Target, a hydrogenase maturation protease from a Marinimicrobia bacterium: MNFSQLKCYIDRSGYRKILLLGLGNEFRGDDQAGLLLAKVLKERLASDYDINLVLAGTNPENYLDKIIEFAPDVVFVVDSADMKEEPGVVRMVNRSDLDGNLFSTHAFSPGLIEDYVRSQIDCEFKYLLIQGRSFLLGHPISNEVKKSIEEFR

Starting design, a minibinder of 65 residues: PPKTIDEQIAEKLRMYRAEVRHLRRLVARADPRDVEEIGLTKREIAFIIKVIRGLEEFQARRAAQ

The site was a mostly helical patch of the target, where Leu64, Leu112, Ile113, Tyr116 and the loop residue Phe108 formed a hydrophobic surface, bordered by Glu61, Arg95, Asp115 and Ser119. The binder laid its second helix along this patch, while its first helix reached Arg95, Leu112 and Asp115. All structures were modelled, and every verdict on binding was a prediction from the modelled interface, not a measurement. Each mutant was made from, and compared with, the baseline, meaning the best design up to that point.

The first mutant carried Glu57Ile, in the binder's second helix, where the glutamate only grazed the target's Gln120. Predicted affinity fell, and the edit was dropped. The model could not place this mutant with confidence, so there were no new contacts to read. A branched hydrocarbon may have been a poor neighbour for the polar amide of Gln120.

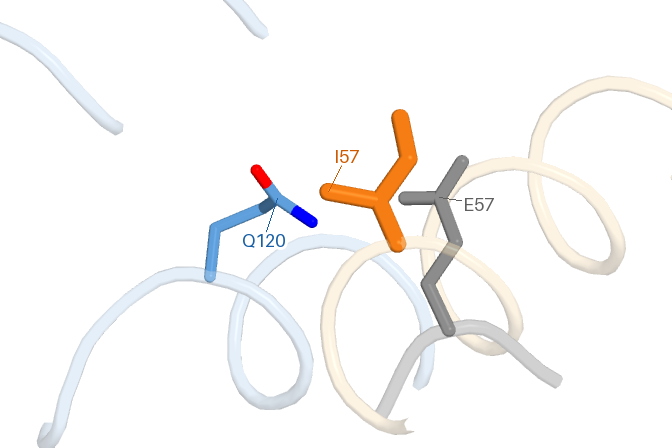
Glu57Ile beside the target's Gln120, with the old side chain in gray, the new one in orange and target residues in blue. Here and below, any dashes link polar atoms that lie close in one sampled model; some don't hold up in repeat predictions, and the text doesn't count them.

Leu40Glu changed a second-helix leucine that had no steady contact with the target. Predicted affinity rose sharply, and this mutant became the baseline. Glu40 made no steady contact either, so the contacts did not explain the gain. Glutamate may have suited a solvent-facing position better than leucine, or helped to balance the binder's nearby basic residues.

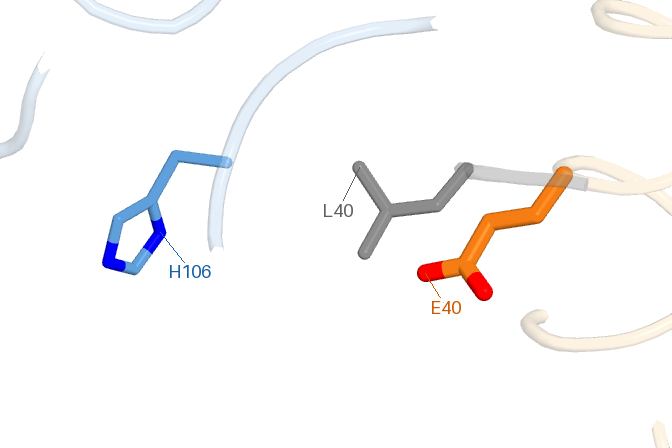
Leu40Glu, shown with the target's His106.

Phe47Trp enlarged a residue in the middle of the interface, where the phenylalanine packed against the target's Glu61, Leu64, Phe108, Leu112 and Ile113. The result was a steep fall in predicted affinity, and Phe47 stayed. No reliable pose emerged. The indole was probably too bulky for the space among these side chains.

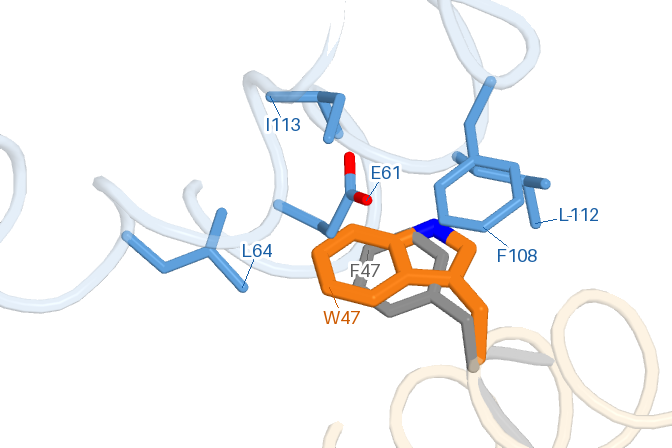
Phe47Trp laid onto the earlier design's pose, among the target's Glu61, Leu64, Phe108, Leu112 and Ile113.

One turn along the helix, Lys50Trp replaced a lysine that lay against the target's Leu64 and Tyr116. Predicted affinity fell a long way, and the edit was discarded. The binder's placement was again uncertain. Lysine can rest its slim hydrocarbon stem on such residues while keeping its charge in water, and a rigid, uncharged ring system presumably could not fill that role.

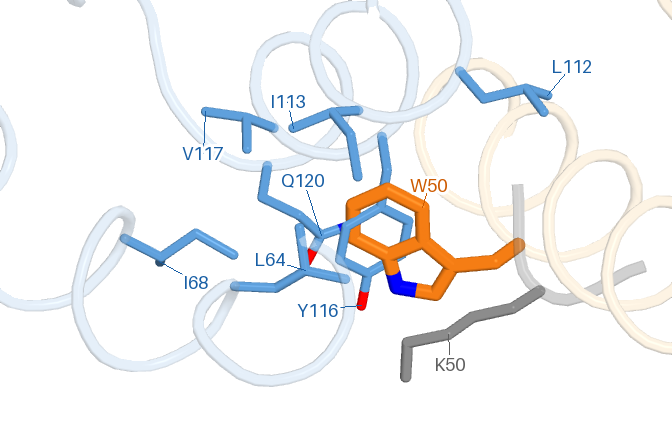
Lys50Trp laid onto the earlier design's pose, with target residues including Leu64, Ile113, Tyr116 and Gln120.

Phe58Lys came further along the second helix, where the phenylalanine rested on the target's Ser119. Predicted affinity rose, and Lys58 joined Glu40 in the baseline. The lysine kept the packing on Ser119 and added a hydrogen bond to the backbone of the target's Arg118, while the binder's Val51 gained contact with Asp115. This polar rim seemed better served by a flexible hydrogen-bond donor than by an aromatic ring.

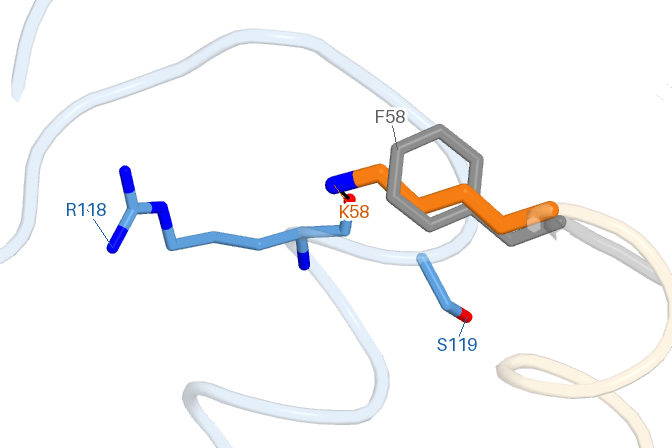
Phe58Lys with the target's Arg118 and Ser119.

In the first helix, Glu19Gln removed the charge from a residue with no steady target contact. Predicted affinity dropped heavily, so Glu19 was retained. Gln19 also stayed clear of the target, but the interface around it rearranged. The binder's Tyr16 lost its packing on the target's Leu112 and Asp115, along with its hydrogen bond to Asp115. The binder's Lys12 and Met15 met Leu112 instead, and its Arg43 formed a salt bridge with the target's Glu61. The glutamate may have helped indirectly to hold the first helix where Tyr16 could engage.

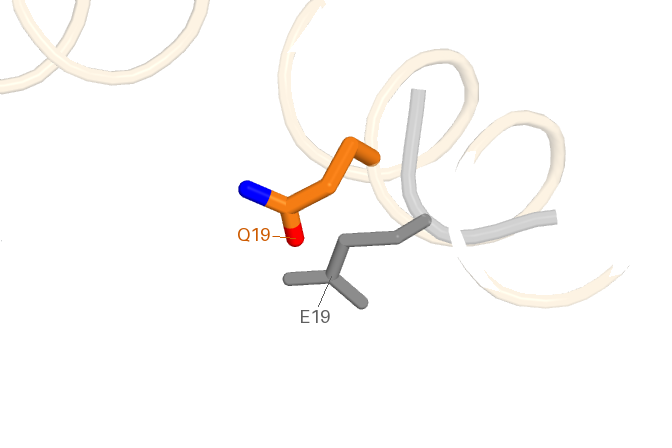
Glu19Gln, with the old binder laid onto the new pose and no target residue close enough to be drawn.

Phe47Tyr added a hydroxyl to the ring that sat among the target's Glu61, Leu64, Phe108, Leu112 and Ile113. Predicted affinity fell markedly, and the baseline was unchanged. Tyrosine touched the same residues, so the contacts alone did not account for the loss. As with tryptophan, a larger and more polar ring may have fitted badly in a tight, mostly hydrophobic space.

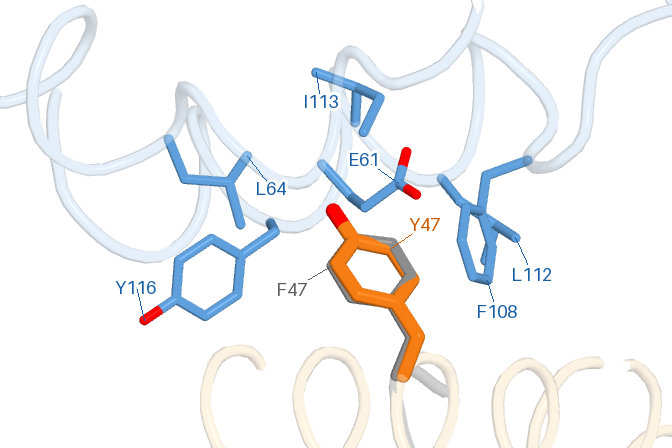
Phe47Tyr among the target's Glu61, Leu64, Phe108, Leu112, Ile113 and Tyr116.

Tyr16Leu altered a first-helix residue that packed on the target's Leu112 and Asp115 and hydrogen-bonded to Asp115. A large fall in predicted affinity followed, and the tyrosine was kept. Leu16 had no steady hold on the target. Elsewhere, the binder's Lys12 and Glu44 came against Leu112, and its Phe47 against Tyr116. These contacts apparently could not replace a side chain that offered both a ring for packing and a hydroxyl for the aspartate.

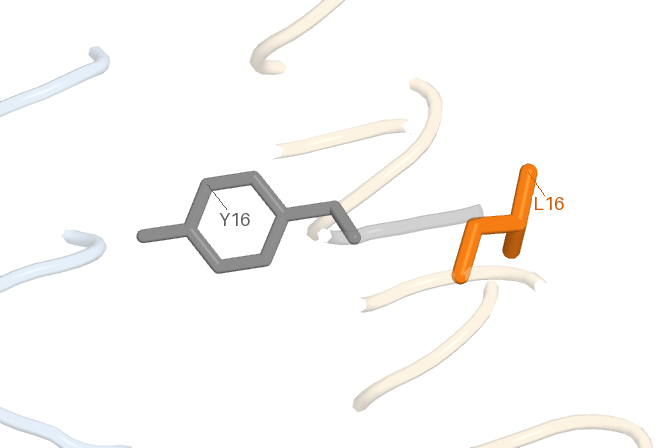
Tyr16Leu, with the old binder laid onto the new pose and no target residue within drawing range.

Gly54Ala added a methyl group where the second helix just brushed the target's Tyr116, Ser119 and Gln120. Predicted affinity went down, and glycine remained. Ala54 packed on Tyr116 and the binder's Tyr16 gained a hydrogen bond to the target's Arg95, but Val51 lost its contact with Asp115. Although alanine usually stabilizes a helix better than glycine, here it may have propped the binder slightly away from the target.

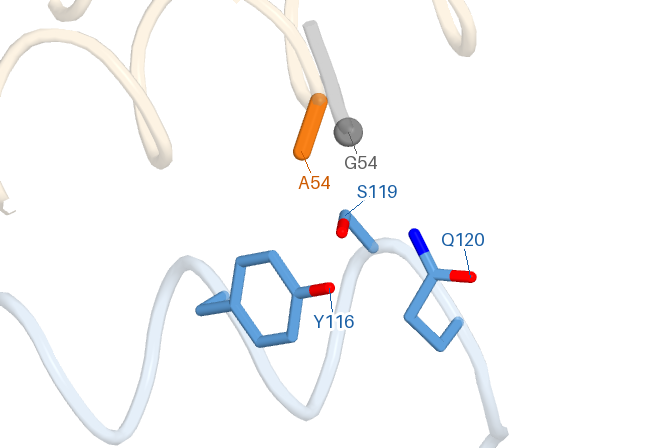
Gly54Ala facing the target's Tyr116, Ser119 and Gln120.

Near the end of the second helix, Arg61Gln replaced an arginine that hydrogen-bonded to the backbone of the target's Ser119. The mutant had lower predicted affinity and was set aside. Gln61 made no steady contact. Glutamine can donate hydrogen bonds too, but it was probably too short to reach the same backbone.

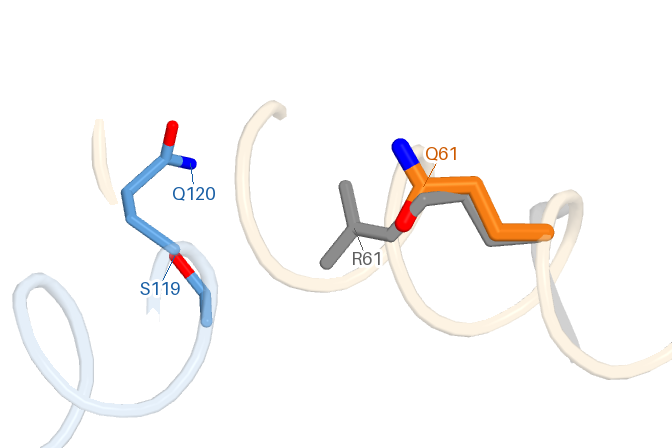
Arg61Gln near the target's Ser119 and Gln120.

Arg61Ala cut the same arginine, with its bond to the target's Ser119 backbone, down to a methyl group. Predicted affinity fell here as well, leaving Arg61 in place. Ala61 had no lasting contact with the target. Together, the two substitutions suggested that the position needed a long hydrogen-bond donor, perhaps also a positive one.

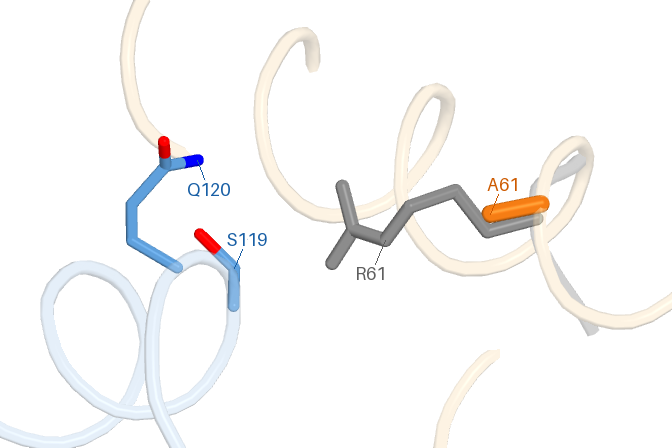
Arg61Ala, shown with the target's Ser119 and Gln120.

Lys12Glu reversed a charge in the first helix. The lysine packed on the target's Asp115 and formed a salt bridge with it, while also lying close to the like charge of the target's Arg95. Predicted affinity plunged, and the edit was rejected. Glu12 put a negative charge next to Asp115 and the salt bridge was gone, although the binder's Leu55 gained packing on Ser119. Pairing with the aspartate appeared to matter more than escaping repulsion from the arginine.

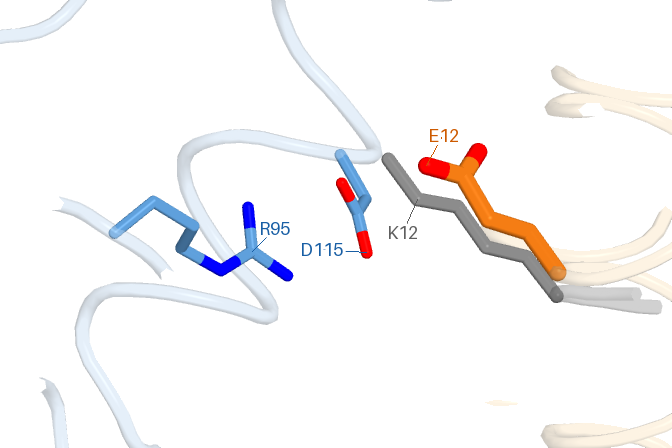
Lys12Glu with the target's Arg95 and Asp115.

Phe47Met put an unbranched side chain in place of the ring that contacted the target's Glu61, Leu64, Phe108, Leu112 and Ile113. Predicted affinity rose, and Met47 was carried into the baseline alongside Glu40 and Lys58. Methionine kept all those contacts and also reached the target's Tyr116, as did the binder's Val51. The binder's Arg43 gained a salt bridge with the target's Glu61 and a hydrogen bond to the backbone of its Thr58. A slimmer, flexible hydrophobic residue probably let the helix settle more closely, which would also fit the losses with the larger tryptophan and tyrosine.

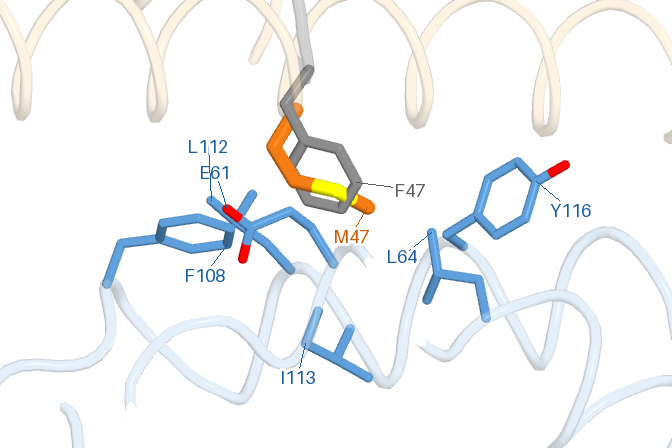
Phe47Met among the target's Glu61, Leu64, Phe108, Leu112, Ile113 and Tyr116.

Lys50Glu reversed the charge of the binder residue lying on the target's Leu64 and Tyr116. Predicted affinity fell steeply, so the lysine stayed. Glu50 touched Tyr116 but no longer Leu64. The binder's Arg43 lost its links to the target's Thr58 and Glu61, and the binder's Glu57 lost a hydrogen bond that it made to Gln120 in the baseline. Neither glutamate nor tryptophan offered lysine's long, slim stem and positive tip, which may have been needed to seat this stretch of helix.

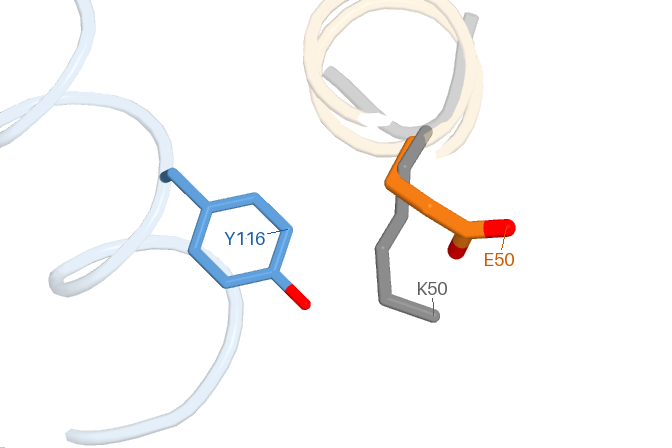
Lys50Glu beside the target's Tyr116, with the old binder laid onto the new pose.

Val51Ile lengthened by one carbon a second-helix residue that packed on the target's Leu112, Asp115 and Tyr116. Predicted affinity was far lower, and Val51 was retained. The model found no dependable placement for the mutant. Valine likely filled the available space already, so that even a conservative enlargement crowded the target's helix.

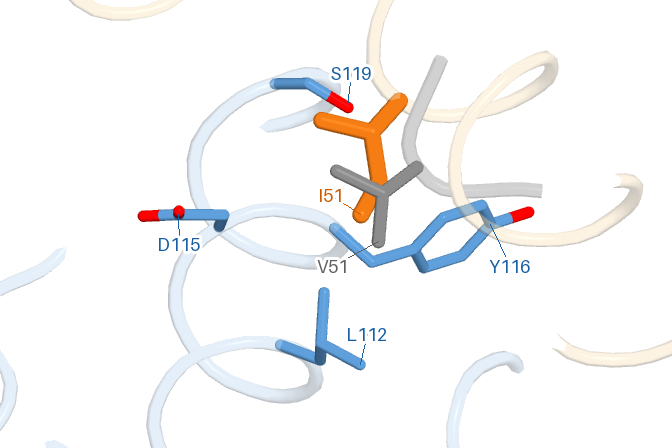
Val51Ile with the target's Leu112, Asp115, Tyr116 and Ser119.

Leu55Asp introduced a charge at a second-helix position that only skimmed the target's Ser119. Predicted affinity fell substantially, and the edit was not kept. Asp55 likewise just grazed Ser119, but the binder's Tyr16 lost its packing on Leu112 and Asp115 and its hydrogen bond to Asp115. The new carboxylate may have repelled the target's Asp115, or the leucine may have supported the packing between the binder's own helices.

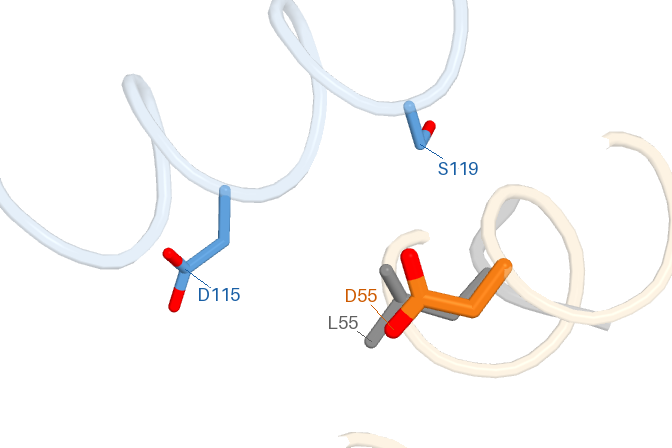
Leu55Asp near the target's Asp115 and Ser119.

The best design overall combined Leu40Glu, Phe58Lys and Phe47Met. Its predicted affinity was far above that of the starting design, and its interface was modelled with confidence.

Final design: PPKTIDEQIAEKLRMYRAEVRHLRRLVARADPRDVEEIGETKREIAMIIKVIRGLEEKQARRAAQ

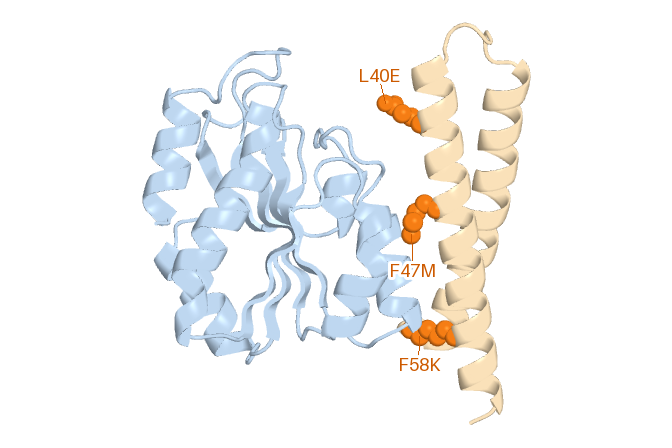
The whole final complex, with the target in pale blue, the binder in pale orange and the side chains that differ from the start as orange spheres.

Taken together, the predictions favored a close-fitting hydrophobic centre on the target's Leu64, Phe108, Leu112, Ile113 and Tyr116. On the binder, this meant flexible methionine at 47, compact valine at 51, glycine at 54 and the long stem of lysine at 50. Glu44 and Ile48 added packing, though neither was varied. Extra bulk at 47, 50, 51 or 54 lowered predicted affinity.

Around that centre, the predictions favored polar side chains with enough reach. The binder's Lys12 and Tyr16 engaged the target's Asp115, with Tyr16 also bonding to Arg95. Its Lys58 and Arg61 hydrogen-bonded to the backbone of Arg118 and Ser119, respectively, and its Glu57 met Gln120. At the other end, the binder's Arg43, also never varied, held the target's Thr58 and Glu61. Positions with little or no direct contact mattered too, with glutamate preferred at 19 and 40 and leucine at 55. Besides crowding the centre, the changes to avoid, by these predictions, were acidic residues at 12, 50 or 55, shorter side chains at 16 or 61, and a hydrophobic replacement at 57.